# A minibinder against a methionine-rich surface of a heme-degrading domain protein

A phenylalanine set among methionines marks the site studied here, a largely helical surface of a heme-degrading domain-containing protein from unclassified Lachnospiraceae. All structures and binding outcomes below are computed predictions, with no affinity measurements behind them.

Target sequence: MSEVQERMQMLAGQENTLVFPKFDQEDAVAIGLKLFEKAKAEGKNIAVHISLNRRDMFHLSMDGCAPDNDVWLRKKENMVYRFLKSSFSTVTFCEMMGTDVFGFYALDPDSYAGAGGGFPITVEGAGCVGAICCGGMMPHEDHQIIVDVLKEYLNK

Starting minibinder, 81 residues: MSEEFKRRYKELKKEAEKLLEEAKELAEKKKDDDDDKAEKIVKQLELAIWAFEFEFENGKSGVPDELNRAVNFFKKKLKKL

Computed backbone of the complex, before any changes:
């Protein structure tokens, strides 16, 4: 099995297991702060954005970030709300089609990102209701820090 | 999954497999050329068929609509060769 096939299986596994029984403001704040503390402990500078039904629940940009990072967070957020899966999953799917998100879906690059770092907030019985987004690192690192924090938070 | 969902998926998968055979024929036809575009499309179609089978086996909604998009995408790529 190829590297891209293994990645698709891994991403599907993450999305199917990292699901919430409920999600409210206390979850958003706790996850946002855990992402900040984890990035800080690793010597990384990230920007974090969490929304529920397009309502902004948490936003933090570390001192090493610029407003351009926030533009990318919104683009990753748009990917999650459009496709109801992680932005890395959508990018990987298009890679398997031999293209990118702009070539396959004809997305506007001013509004969408072809990069990892957006992850769905999935609630049992309701589906995807929100997005957790990170930026400021390499796209696969932006994705992975979310997964690592969610595994810890959901005891998975 | 409904029986109509499964039937539609099977029909579109057959169409994708037909495109794969067309791509393989074109790649063989162009084997001696300094142009590997057809062979790249063969590999992309093989991966695409695998991806759709993976999503179908995992019960993902919207798979037939996405497979139809992929079929049309690859038809256009093959016509440009």
């Amino acid at each position: 099995m190829s590297e891209v096939q293994e990645r698709m299986q891994m991403l599907a596994g993450q999305e199917n297991t990292l699901v919430f029984p409920k999600f409210d403001q206390e979850d958003a704040v706790a996850i946002g702060l855990k992402l900040f503390e984890k990035a800080k402990a690793e010597g990384k500078n990230i920007a974090v954005h969490i929304s529920l039904n397009r309502r902004d629940m948490f936003h933090l940009s570390m001192d090493g970030c610029a407003p351009d990072n926030d533009v990318w967070l919104r683009k990753k957020e748009n990917m999650v709300y459009r496709f109801l899966k992680s932005s890395f999953s959508t990018v990987t799917f298009c890679e398997m089609m031999g293209t990118d998100v702009f070539g396959f879906y004809a997305l506007d690059p001013d509004s969408y990102a072809g990069a990892g770092g957006g992850f769905p907030i999935t609630v049992e019985g309701a589906g995807c209701v929100g997005a957790i987004c990170c930026g400021g690192m390499m796209p696969h690192e932006d994705h992975q820090i979310i997964v690592d924090v969610l595994k810890e938070y959901l005891n998975k | 999954m409904s029986e109509e969902f499964k039937r539609r998926y099977k029909e579109l998968k057959k169409e994708a497999e037909k495109l794969l055979e067309e791509a393989k024929e074109l790649a063989e036809k162009k084997k001696d050329d300094d142009d590997d575009k057809a062979e790249k499309i063969v590999k992309q179609l093989e991966l695409a068929i695998w991806a759709f089978e993976f999503e179908f086996e995992n019960g993902k909604s919207g798979v037939p609509d996405e497979l139809n998009r992929a079929v049309n995408f690859f038809k256009k790529k093959l016509k440009k060769l």

Binder helix 2 lies across the target's M8, F93, M96 and M97, while helix 3 meets the target's F104 and Y105. Each variant is built on the baseline, the best design so far, and compared with it. All substitutions are in the binder.

## The alanines facing M97 and F104

Predicted binding with A48W, in helix 2, worsens sharply. Tryptophan touches the target's M97 just as alanine does and finds no new partner, while binder E66 loses its packing against target Y105. The large ring probably has too little room.

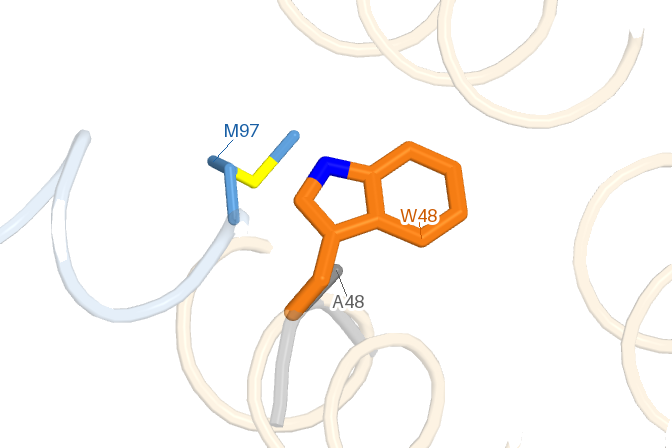
A48W beside target M97, with the old side chain gray, the new one orange and target residues blue. Here and below, any dashes link polar atoms that lie close in one sampled model; the text goes by what most predictions agree on, which may be fewer bonds.

The A70Q variant's computed affinity falls steeply. On helix 3, alanine rests against the target's F104. Glutamine also reaches target M97, but binder F74 loses that methionine. Either its size or its polarity could be at fault.

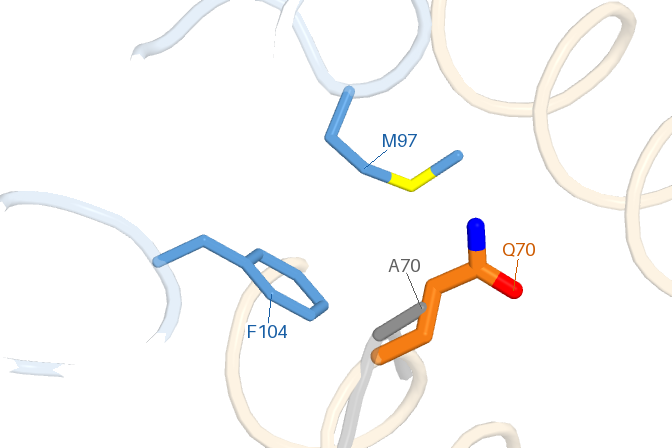
A70Q with target M97 and F104.

At the same position, A70F greatly lowers predicted affinity. Phenylalanine likewise adds target M97 to the F104 contact. Since polar and nonpolar replacements both fare badly, size is the likelier problem, and the alanine stays.

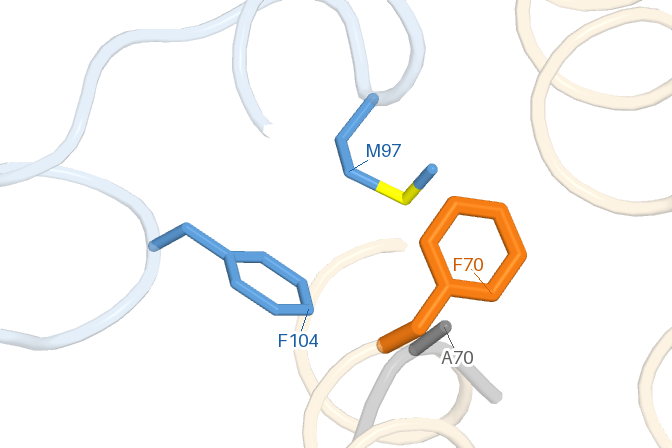
A70F with target M97 and F104.

## Helix 3 beside Y105

Introduced into the baseline, R69D loosens modelled binding. Arginine lies against the target's F104 and Y105, whereas aspartate only grazes F104. A long side chain seems necessary to cover both rings.

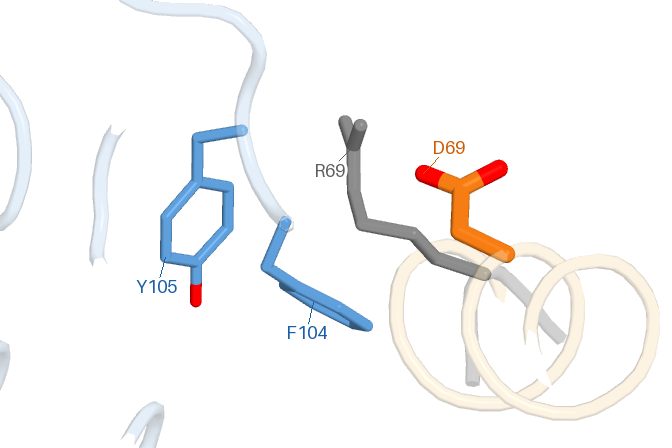
R69D with target F104 and Y105.

In the modelled complex, the E66L variant binds less favorably than the baseline. Glutamate hydrogen-bonds to the target's Y105. Leucine touches target F93, F104 and Y105 but cannot form that bond. Binder R69 gains a hydrogen bond to the F104 backbone, and binder E55 loses F93. The wider nonpolar contact apparently fails to repay the lost tyrosine bond.

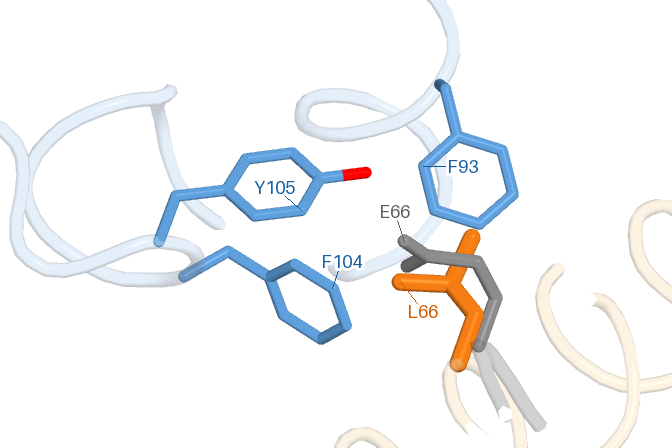
E66L with target F93, F104 and Y105.

## Helix 2 along M8 and F93

Predicted binding with E55F improves. Both side chains contact the target's M8 and F93, but an aromatic ring plausibly suits these nonpolar neighbors better than a carboxylate, which is costly to shield from water. Target M97 also gains binder Q44 and loses binder F52. E55F enters the baseline.

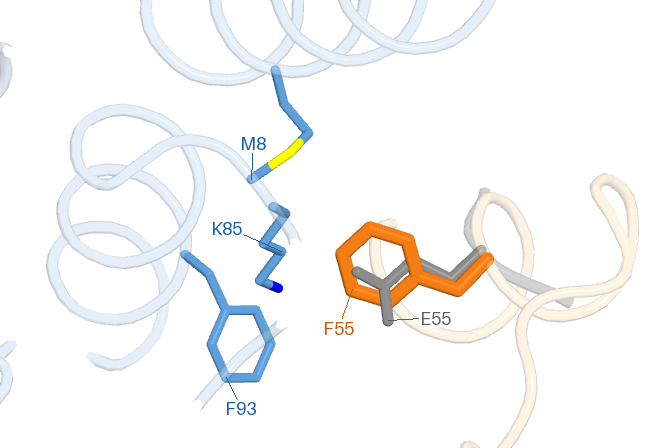
E55F with target M8, K85 and F93.

With Q44I and F54W together, computed affinity drops steeply. Isoleucine keeps the glutamine's contacts with target M97 and G98. Tryptophan keeps target Q9 and A12 but loses M8. Elsewhere, binder L47 leaves target V4 and binder F52 regains M97. A poorly fitting tryptophan is a possible cause, although neither substitution is tested alone.

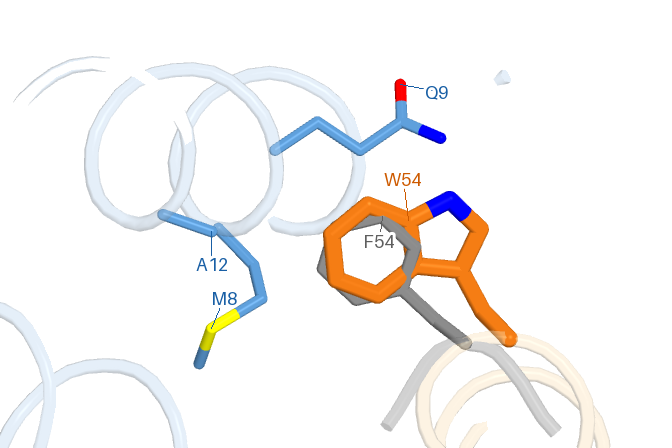
F54W with target M8, Q9 and A12.

Combining F52L with E66D raises predicted affinity. Leucine retains the contact with target F93, and the shorter aspartate retains the hydrogen bond and packing with target Y105. Binder A51 shifts from target M96 to F93, and binder K60 forms a salt bridge with target E15. The smaller side chains may let the helices settle better, but the credit cannot be divided. Both substitutions are carried forward.

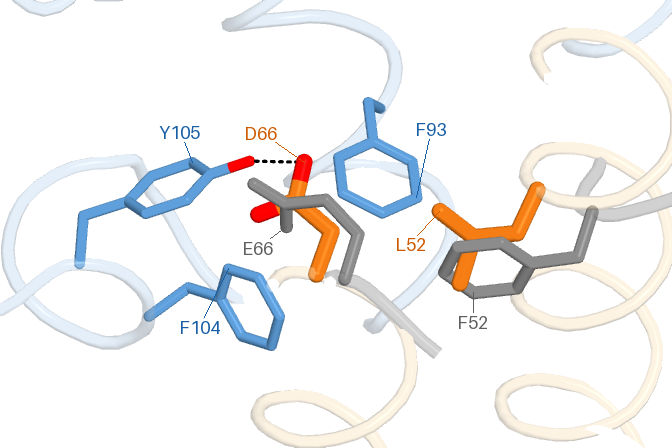
E66D and F52L with target F93, F104 and Y105.

## The F104 and Y105 edge

Added to the baseline, R69P and K77R markedly loosen modelled binding. Proline removes a positive charge near the target's R82 and keeps F104, but gives up Y105 and may distort helix 3. At position 77, lysine skims target M97 and G98, and arginine skims only M97. Target F93 exchanges binder L52 for D66. The proline is the likelier cause, though it is not isolated.

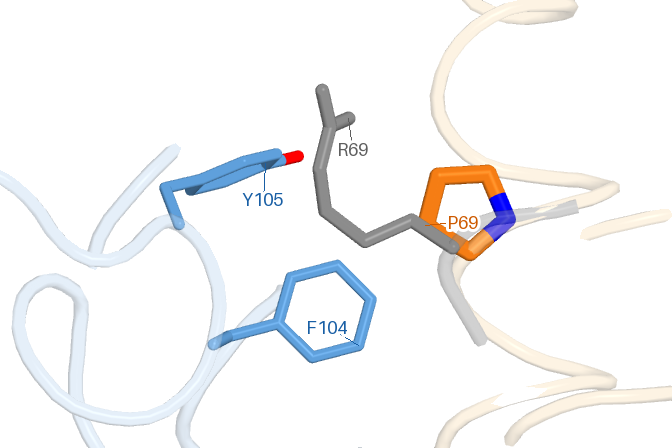
R69P with target F104 and Y105.

In the modelled complex, the variant carrying D66R and R69P binds far less favorably. Neither position now reaches the target's Y105. R66 instead meets target F93 and K85, bringing like charges together, while P69 keeps only F104. The binder also loses its K60 salt bridge and its L52 contact with F93. Any of these changes could contribute.

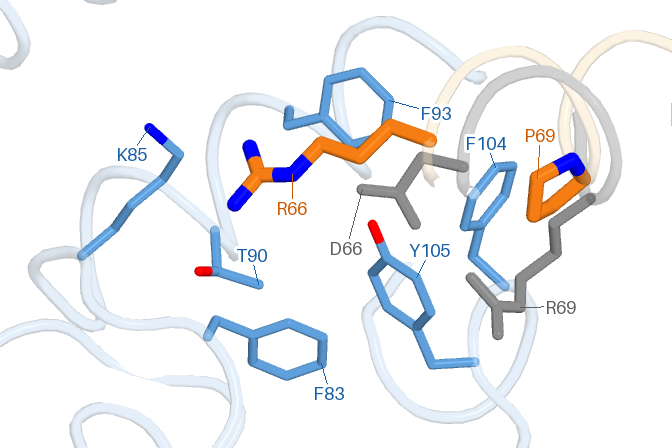
D66R and R69P with target F83, K85, T90, F93, F104 and Y105.

## The nonpolar face of both helices

Predicted binding with F55I worsens greatly. Isoleucine still touches the target's M8 and F93, but binder K60 loses its salt bridge and binder F73 leaves target F104. New contacts from binder A51 to target M96, and from binder D66 to F93, do not compensate. Hydrophobicity alone seems insufficient at position 55, where a flat ring may fit better than a branched chain.

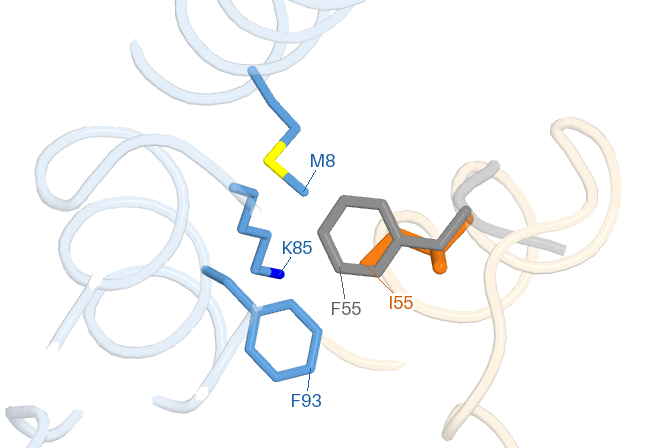
F55I with target M8, K85 and F93.

The computed affinity of the variant with D66Y and F73Y decreases sharply. Y66 trades the hydrogen bond to target Y105 for contact with K85, while Y73 keeps target T99 and F104. Binder A70 loses F104, although W50 and A51 pick up target M1 and M96, respectively. The missing bond is a plausible cause, but the added hydroxyl at 73 may also matter.

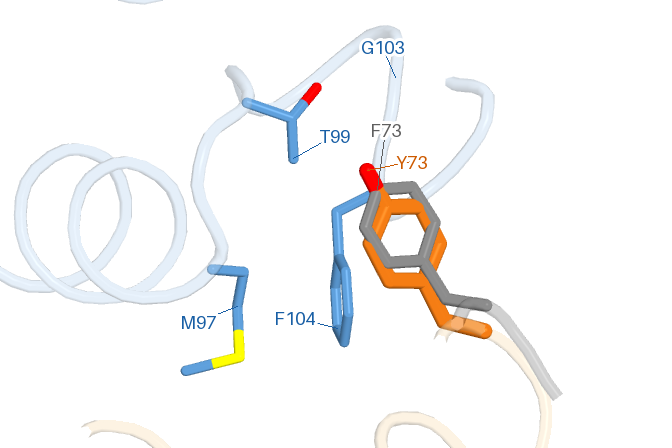
F73Y with target M97, T99, G103 and F104.

L47F, in helix 2, substantially lowers predicted affinity. Phenylalanine meets the target's Q5 and M96 as leucine does, while binder F54 loses target M8. The ring may push the helix away, though the contacts hardly explain so large a loss.

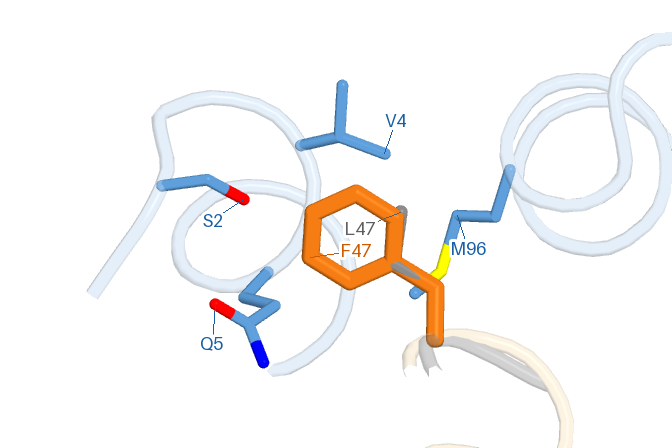
L47F with target S2, V4, Q5 and M96.

Placed in the baseline, F54L tightens modelled binding. Leucine keeps the phenylalanine's contacts with target M8, Q9 and A12. Binder F55 now also reaches target K85, and binder N58 rests against target N16 and hydrogen-bonds to it. Less bulk probably lets this end of helix 2 sit closer. F54L is retained.

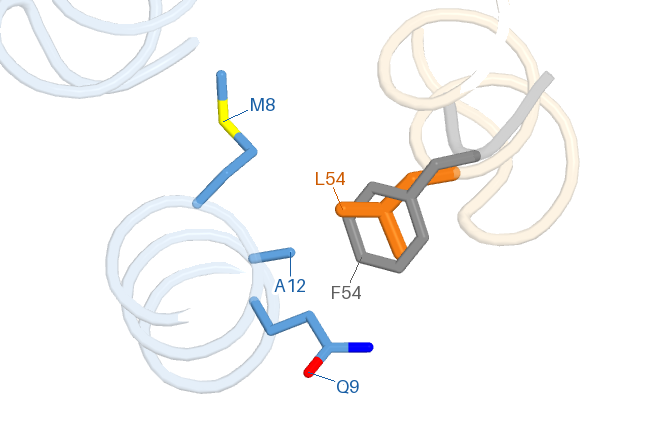
F54L with target M8, Q9 and A12.

## Around K85

In the modelled complex, the variant with K60T and D66Y binds much less favorably. In the binder's loop, threonine keeps contact with target K85 but cannot form the salt bridge to E15. Y66 abandons target Y105 for F83, hydrogen-bonding to its backbone. Binder N58 also loses target N16, and binder W50 loses target Q9. The new bond appears a poor exchange for these interactions, though the two substitutions cannot be separated.

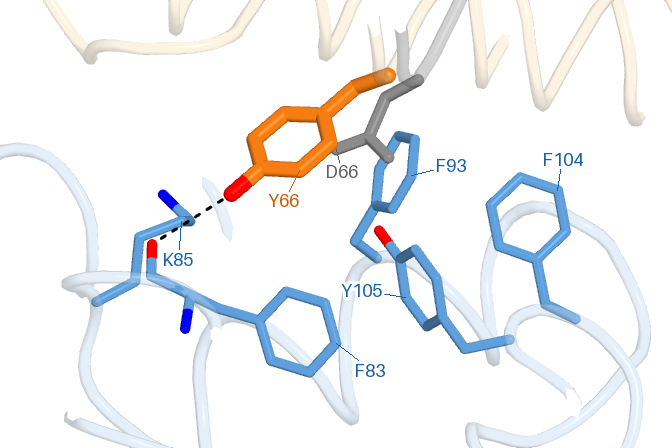
D66Y with target F83, K85, F93, F104 and Y105.

Predicted binding with A51R worsens considerably. Alanine touches the target's F93, and arginine extends to M8 and M96 as well, placing its charge near K85. Binder L54 loses target M8 and A12, and binder F55 loses F93 while gaining A12. Binder K60 and the S61 backbone form new hydrogen bonds to target N16 and K85, respectively. Crowding and charge repulsion probably outweigh these gains.

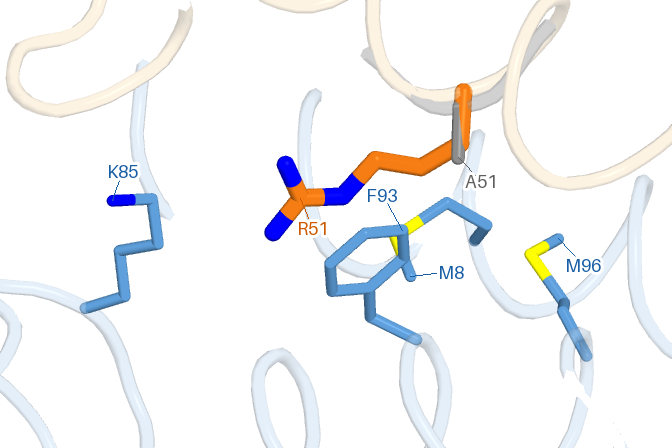
A51R with target M8, K85, F93 and M96.

## The interface as a whole

The best design carries F52L, F54L, E55F and E66D. It is predicted to bind far better than the starting design, and its interface is modelled with confidence.

Final sequence: MSEEFKRRYKELKKEAEKLLEEAKELAEKKKDDDDDKAEKIVKQLELAIWALELFFENGKSGVPDDLNRAVNFFKKKLKKL

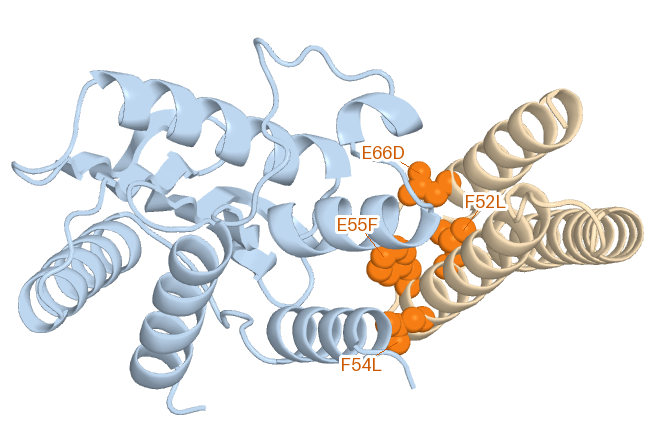
The final complex, with the target pale blue, the binder pale orange and the side chains that differ from the start as orange spheres.

The predictions favor a closely fitted nonpolar center. On the binder, this means phenylalanine at 55 against target M8 and F93, leucines at 47 and 54, and alanines at 48, 51 and 70. Leucine at 52 is supported only in combination with D66. Binder W50, F73 and F74 complete this surface, although their individual contributions are untested.

At the edges, the predictions favor an acidic residue at binder position 66 that can hydrogen-bond to target Y105, and arginine at 69 across target F104 and Y105. The favored design also pairs binder K60 with target E15 and binder N58 with target N16. The models argue against added bulk at 47, 48, 51 and 70 and isoleucine at 55. Less directly, they disfavor tryptophan at 54, proline at 69, new positive charge near target K85, and any replacement at 66 that gives up the bond to Y105.